Biochemist: The target is a methyltransferase from Flavobacteriaceae, with this sequence: MSTVCTPPFVYDLITKCFYDKANYPGYKTIIDYKAALLKNNNLIQVIDLGAGSQVMKQKERSISKMAKNAGSTNKRAKLLYRLSNYFKPENSLELGTSLGIATAALHLGNPQASITTIEGCPNISAFSKSNFEVFKLKKLRLLQVILMMKLNNLKPIVTI

The starting design is a 63-residue minibinder: DDDEIVGVEPFRVDYPDDEGTELVDTRATRRKSGTRTVALSLRDLDSDSDDVTPVVMTYKDSN

Predicted starting complex, target first:
Amino acid sequence: MSTVCTPPFVYDLITKCFYDKANYPGYKTIIDYKAALLKNNNLIQVIDLGAGSQVMKQKERSISKMAKNAGSTNKRAKLLYRLSNYFKPENSLELGTSLGIATAALHLGNPQASITTIEGCPNISAFSKSNFEVFKLKKLRLLQVILMMKLNNLKPIVTI
Amino acid sequence: DDDEIVGVEPFRVDYPDDEGTELVDTRATRRKSGTRTVALSLRDLDSDSDDVTPVVMTYKDSN
Repeated sequence: MSTVCTPPFVYDLITKCFYDKANYPGYKTIIDYKAALLKNNNLIQVIDLGAGSQVMKQKERSISKMAKNAGSTNKRAKLLYRLSNYFKPENSLELGTSLGIATAALHLGNPQASITTIEGCPNISAFSKSNFEVFKLKKLRLLQVILMMKLNNLKPIVTI
Repeated sequence: DDDEIVGVEPFRVDYPDDEGTELVDTRATRRKSGTRTVALSLRDLDSDSDDVTPVVMTYKDSN
């Protein structure tokens, strides 16, 4: 399975987190969070800032279709839960809140941590903030901002 | 201040129950006094999408 050259950090992460088969109680909340989104047929105006065009574009999208087509799968959300539980961070930063599935997973995996999540679309941001309150998720800080990231430096532009 | 970057080449995780494959790229830095920041990029190789999930976590290196 693993090679002789696998670094200890990577080996522990794979074996103790990725391969962790425990059935955490928080998984049910993640599944319920996504299931509620999949049943929500309300429409929102998604504002796309358009790279290089300087023209804001708006498209009307149903929440259920966004959750189905672009939302984190249950598999991915459970992995994010395990990553948060494994690292037990004091602070987490998520770039791209969307409908909040991944945000919820990161929170539920380590509820004591502070999570900052960034969303550029004001209408998505407002919806996700409201949805976090419905599911009683605490210690979440949602910022509606346009990010200018320097990816090669891995430094966040927004200070936590 | 000893900012050490502990990075690895991207690595592949094949789940043993046919649940798919993740491509994982990690970077971890040591900040002062054993605090670390890890940046993870996850890509599901079984998906037709090139979607990447970036997450940055700051934790204490107490182990």

Where do they meet?

Structural biologist: Every verdict on binding comes from a predicted interface, so structures and outcomes are both computed, not measured. The binder lays four strands against the target's helices. Strand 1 meets target V10, I14, F18 and Y19, while strands 2 and 3 reach target F18, R76, L79, L83 and F87. Strand 4 pairs backbone to backbone with a target strand at E90, N91 and L93. Each trial edits the working design, meaning the best so far.

Biochemist: What does D14->W/G20->Q/L42->V/V56->T do?

Structural biologist: The modelled interface deteriorates. In strand 3, binder L42 rests against target F18 and R76, whereas the shorter valine offers only a backbone hydrogen bond to R76. Binder Q20 gains a hydrogen bond to target K75, but binder E22 loses its salt bridge to target R76. Binder positions 14 and 56 keep their backbone bonds. Lost packing may be responsible, though no edit is isolated.

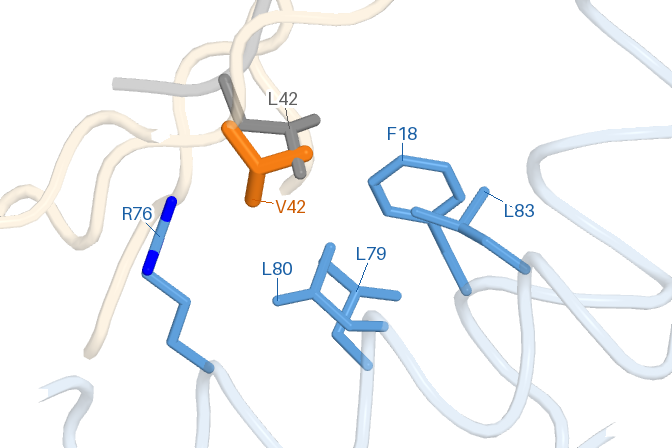
Binder L42->V beside target F18, R76, L79, L80 and L83, with the old side chain gray, the new one orange and target residues blue. Only one of the repeated predictions is pictured each time, with dashes for its possible hydrogen bonds; the text follows the consensus of the predictions, so the two can differ.

Biochemist: And A39->L/L42->Y/V56->P?

Structural biologist: It underperforms badly in silico, and the binder cannot be placed reliably. Proline lacks an amide hydrogen, so it could disrupt the pairing of binder position 56 with target L93, but the other edits may contribute.

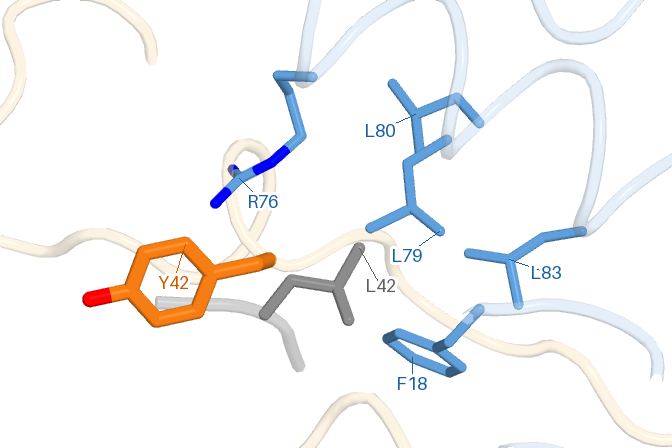
Binder L42->Y, with the variant overlaid on the earlier design's pose, near target F18, R76 and L80.

Biochemist: What about Y15->D alone?

Structural biologist: The prediction is essentially unchanged, so the edit is not kept. This strand 1 tyrosine lies against target F18, Y19 and K75. Aspartate exchanges that packing for a salt bridge to target K21, while binder F11 picks up target F18 and Y19, which may compensate.

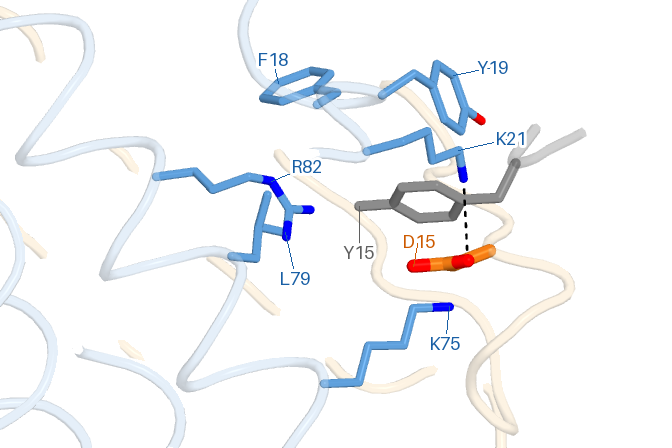
Binder Y15->D among target F18, Y19, K21 and K75.

Biochemist: How does T53->W fare?

Structural biologist: It is computed to be unfavorable. In strand 4, binder T53 hydrogen-bonds to target R76 and touches L80. Tryptophan leans on target R76 and A102 but gives up both the bond and the L80 contact, suggesting that a small hydroxyl-bearing side chain fits better.

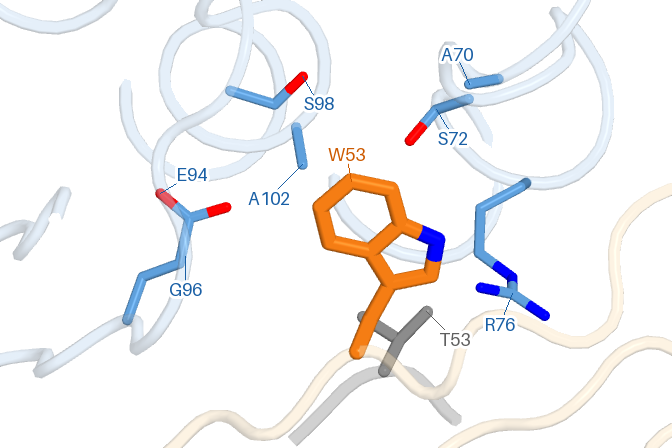
Binder T53->W near target A70, R76, E94 and A102.

Biochemist: And L42->Y by itself?

Structural biologist: It underperforms in silico. Tyrosine keeps target R76 and reaches L79 and L80, but leaves F18. Binder E22 also loses target F18, L79 and the R76 salt bridge. The larger ring seems to unsettle its neighbors, at a cost that new pairing between binder P54 and target L95 does not repay.

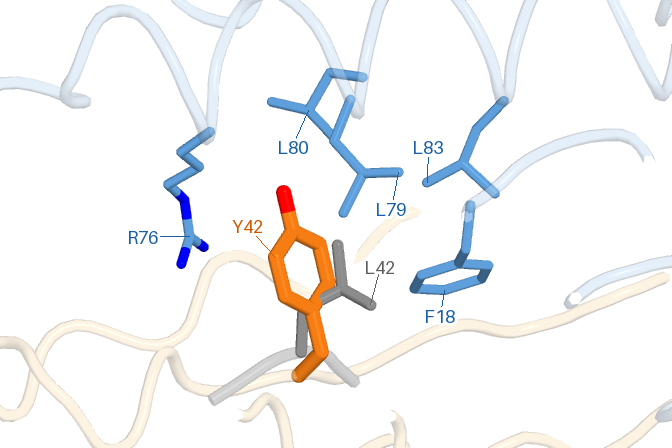
Binder L42->Y beside target F18, R76, L79 and L80.

Biochemist: What comes of E19->D/L40->Q/Y59->F?

Structural biologist: The modelled interface deteriorates sharply, leaving no trustworthy arrangement to inspect. Beforehand, binder E19 bonds through backbone to target K75, binder L40 meets target L83, and binder Y59 meets target F87 and P89. Putting polar glutamine against a leucine is a plausible cause, though unproven.

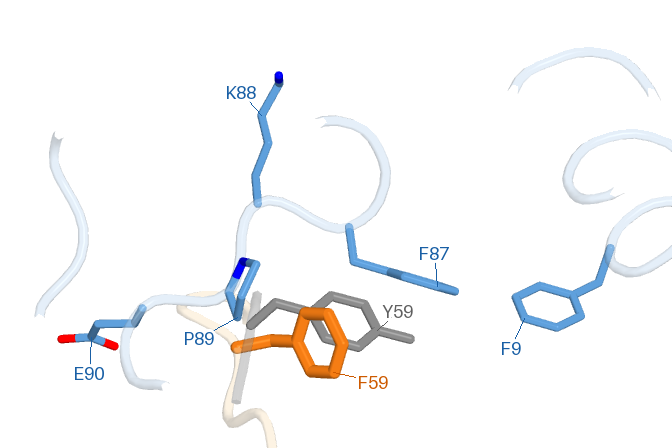
Binder Y59->F near target F87, P89 and E90.

Biochemist: What does V56->Q do?

Structural biologist: It performs about the same in silico and is set aside. Glutamine preserves the backbone hydrogen bond to target L93, as expected where strand pairing matters more than the side chain.

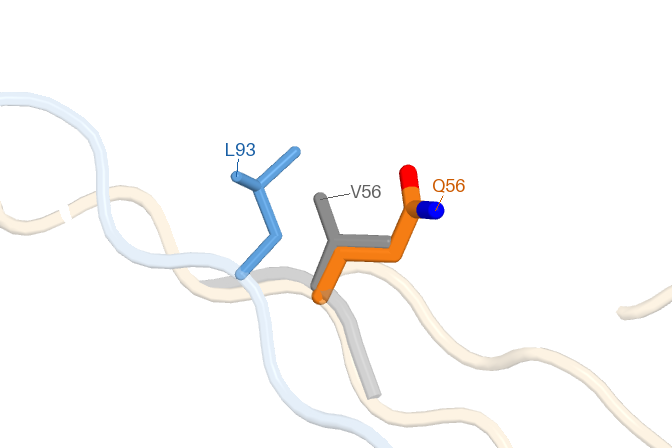
Binder V56->Q next to target L93.

Biochemist: And M57->L/T58->E/Y59->F, further along that strand?

Structural biologist: The combination is computed to be unfavorable. Binder M57 spans target L83, S84, F87 and P89; leucine gains S92 but loses L83 and S84. Binder E58 keeps the strand pairing and adds target V158, while binder F59 retains tyrosine's partners. Methionine's longer, flexible reach may be what is missing.

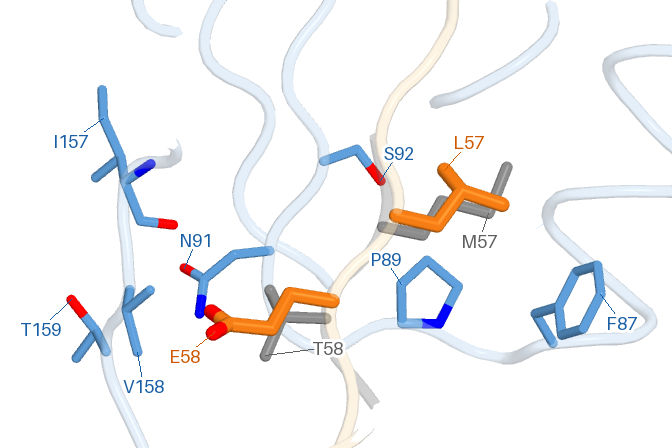
Binder M57->L/T58->E with target F87, P89, N91, S92 and V158.

Biochemist: How about E9->Y/Y15->L/V38->L?

Structural biologist: That variant underperforms in silico. Binder Y9 finds target T6, and binder L38 still meets target F87. However, binder L15 lacks tyrosine's contact with target Y19, and binder E22 leaves target F18. Thinner coverage of those aromatic residues might outweigh the gains, but the edits cannot be separated.

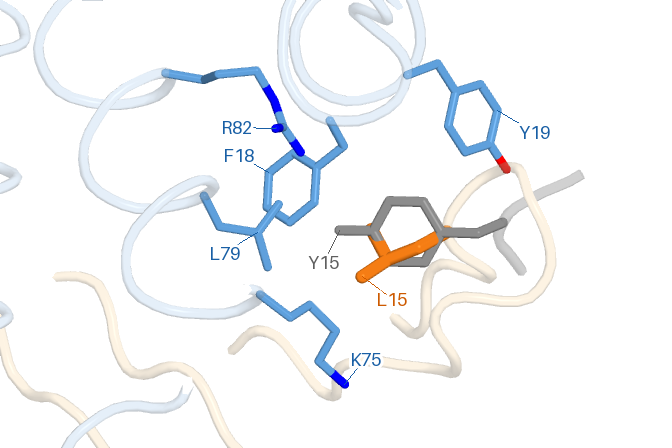
Binder Y15->L beside target F18, Y19 and K75.

Biochemist: What happens with V8->L/E22->P/V38->A/T53->N?

Structural biologist: It is computed to be strongly unfavorable, with no dependable placement of the binder. The original residues touch target V10, F18, R76, L79, L80 and F87. Proline removes binder E22's charge and may distort strand 2, while alanine offers less surface to target F87. Any of the edits could contribute.

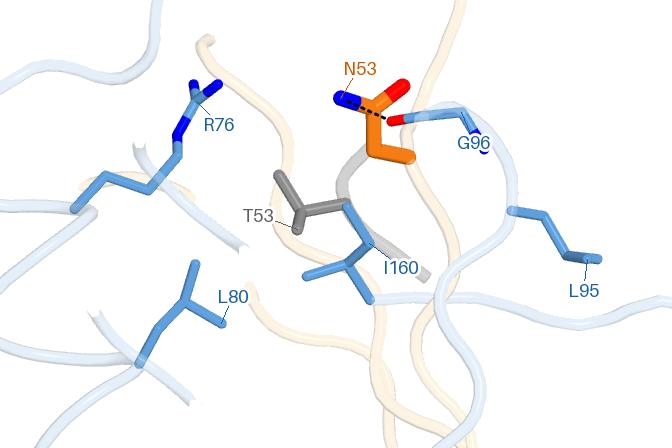
Binder T53->N near target R76, L80 and L95.

Biochemist: And D14->E?

Structural biologist: The modelled interface holds level, and the starting sequence remains the working design. Either acid makes a backbone hydrogen bond to target Y19, so the extra methylene appears to add little.

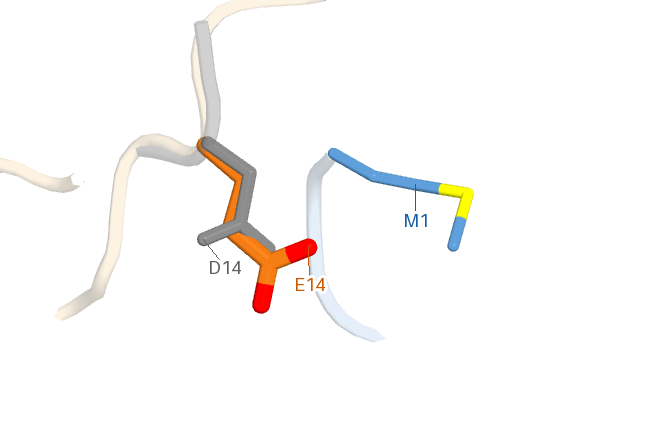
Binder D14->E shown with target M1.

Biochemist: What does A28->L do?

Structural biologist: The modelled interface improves, and this becomes the working design. The strand 2 alanine has no lasting target contact, whereas leucine reaches target F9, plausibly covering exposed hydrophobic surface. The binder also shifts: its F11 gains target F9, its L23 target F18 and its L42 target L79, while strand 1 gives up some contact with target I14 and Y19.

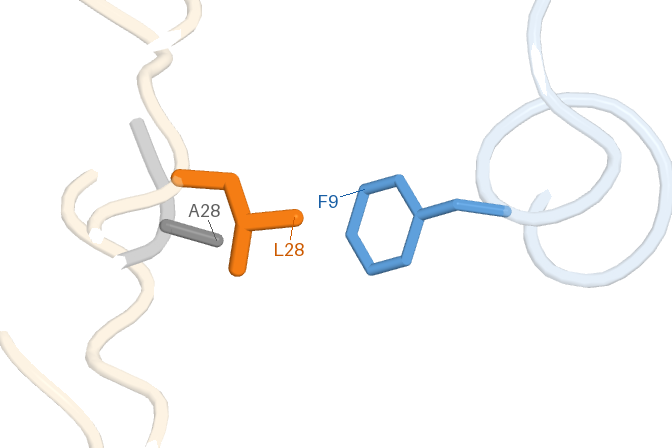
Binder A28->L beside target F9.

Biochemist: How does D51->A compare?

Structural biologist: It is computed to be neutral and is not retained. This loop aspartate only grazes target A70 and R76, and alanine makes no persistent contact, so little seems to be at stake.

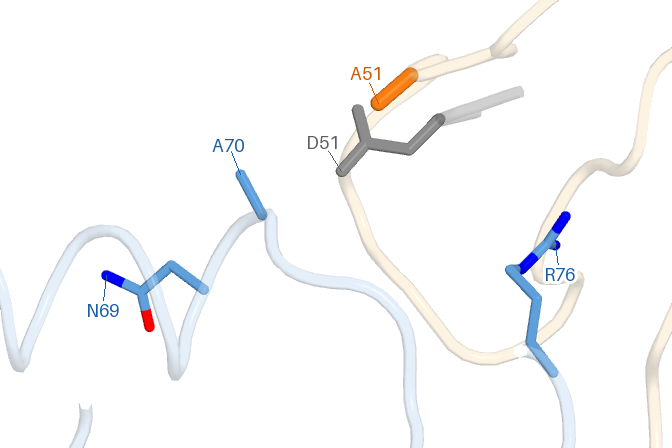
Binder D51->A near target N69, A70 and R76.

Biochemist: And T26->I/R27->E/L40->F?

Structural biologist: It outperforms the working design by a wide margin in silico, and all three edits carry forward. Binder L40 touches target L83, while phenylalanine covers both L80 and L83. The binder resettles, bringing its M57 against target S84, though its L42 leaves target L79. Binder positions 26 and 27 make no sustained contact before or after. A broad ring on a hydrophobic helix face is an attractive explanation, but the strand 2 edits could act indirectly.

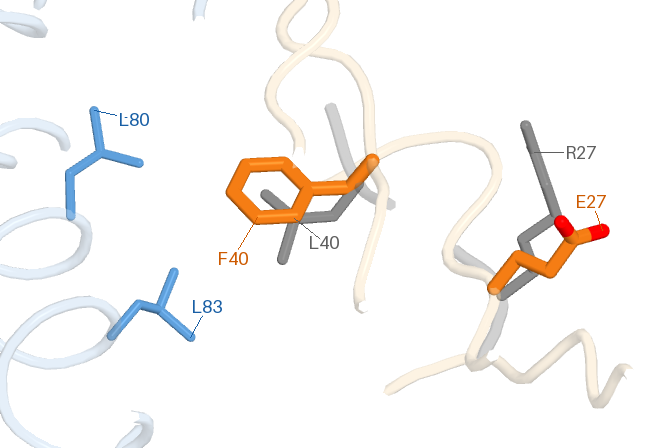
Binder L40->F/R27->E shown with target L80 and L83.

Biochemist: What about D14->Y/P16->T/D51->A/P54->H?

Structural biologist: The set is computed to be favorable and joins the working design. Binder T16 makes a backbone hydrogen bond to target Y19, which proline only brushes, and binder A51 gains one to target R76. Binder Y14 stays marginal, and binder H54 keeps proline's pairing with target L95. As the pose moves, binder L42 and T53 gain target L79 and L80, respectively. Since D51->A alone is neutral in the earlier design, the benefit may depend on the other edits.

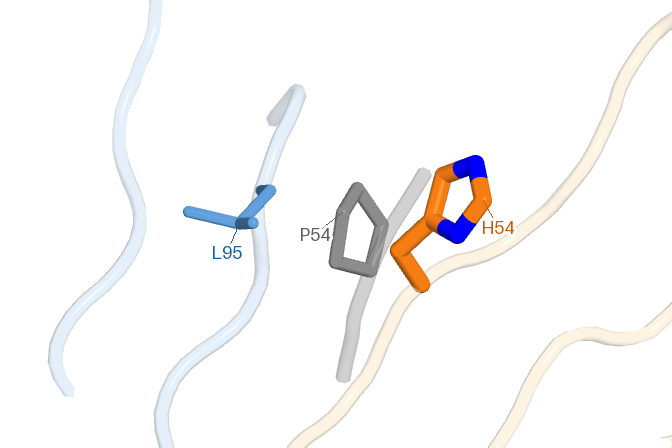
Binder P54->H next to target L95.

Biochemist: What does R36->N do?

Structural biologist: The predicted result barely moves, so arginine stays. It only skims target F9 from strand 3, and asparagine has no regular partner. Binder K60 gains target E90 without evident benefit.

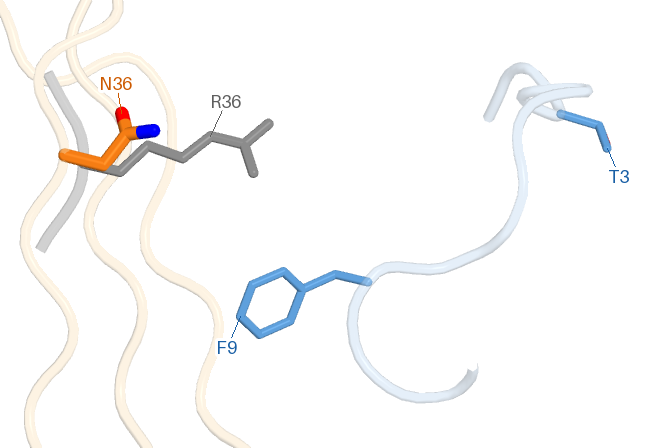
Binder R36->N near target T3 and F9.

Biochemist: And R43->D?

Structural biologist: It ties in silico and is not adopted. An acid near target R76 might seem attractive, but both side chains make only glancing contact, and no salt bridge appears.

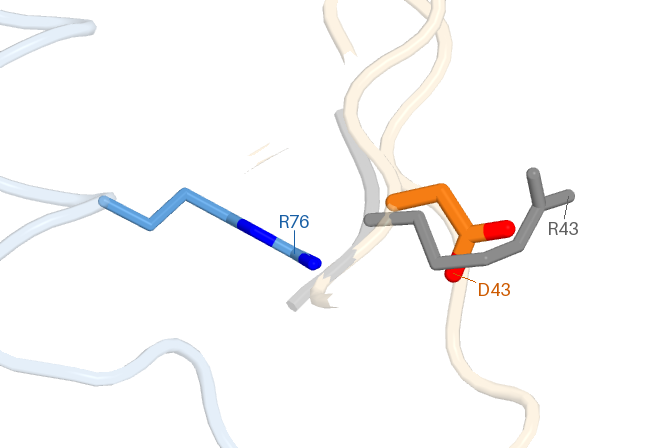
Binder R43->D beside target R76.

Biochemist: How does E9->K/V13->H/F40->M/L42->Q fare?

Structural biologist: The modelled interface deteriorates. Binder H13 adds a hydrogen bond to target Y19, but binder T16 loses its own, and binder K9 drops glutamate's bond to target T6. Binder M40 touches target L80 in place of L83 and F87, while binder Q42 keeps target R76 but abandons L79 and L80. Reduced hydrophobic coverage of that helix is a likely contributor.

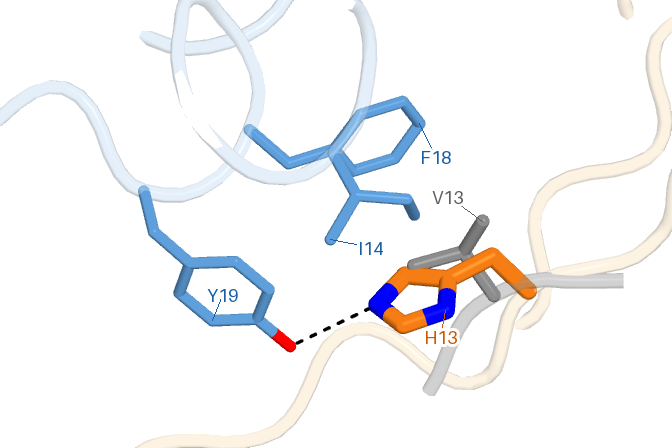
Binder V13->H among target I14, F18 and Y19.

Biochemist: And E9->N/L28->V/A51->W?

Structural biologist: The computed outcome is about even, so the working design stands. Binder N9 trades the bond to target T6 for contact with C5, and binder V28 keeps target F9 while adding C5. Binder W51 retains the backbone bond to target R76 and reaches A70 and S98, but binder L42 loses target L79. Gains and losses may cancel.

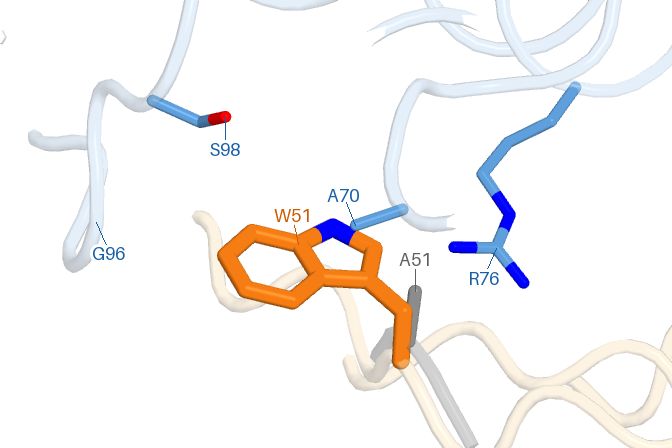
Binder A51->W near target A70, R76 and S98.

Biochemist: Which design is best overall?

Structural biologist: The one carrying D14->Y/P16->T/T26->I/R27->E/A28->L/L40->F/D51->A/P54->H. It far outperforms the start in silico, and its interface is confidently predicted. Its sequence is: DDDEIVGVEPFRVYYTDDEGTELVDIELTRRKSGTRTVAFSLRDLDSDSDAVTHVVMTYKDSN

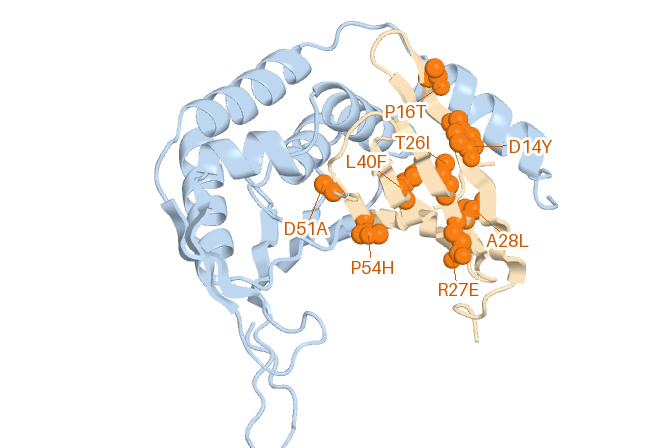
The whole final complex, with the target pale blue, the binder pale orange and side chains that differ from the start as orange spheres.

Biochemist: So what does this target want from a binder?

Structural biologist: The predictions favor hydrophobic coverage of its helices. Binder F40, L42 and M57 together cover target L79, L80, L83 and F87, with binder V38 and Y59 also meeting F87. An aromatic ring at binder position 40 and methionine at 57 look preferable, though that evidence comes from combined edits. Binder position 28 benefits from an aliphatic side chain that reaches target F9: leucine helps alone, and valine appears tolerated. Binder F11, V13, Y15, V24 and I26 cover the target stretch from F9 to Y19.

They also favor polar anchors around that patch: an acid at binder position 22 and threonine at 53 for target R76, plus backbone pairing from binder positions 54, 56 and 58 to target L95, L93, N91 and E90. Single edits at binder positions 14, 36, 43 and 51 make little computed difference, as do aspartate at 15 and glutamine at 56.

The predictions argue directly against tyrosine at binder position 42 and tryptophan at 53. More tentatively, they discourage shortening binder L42, putting glutamine at 40 or 42, and introducing proline at 22 or 56.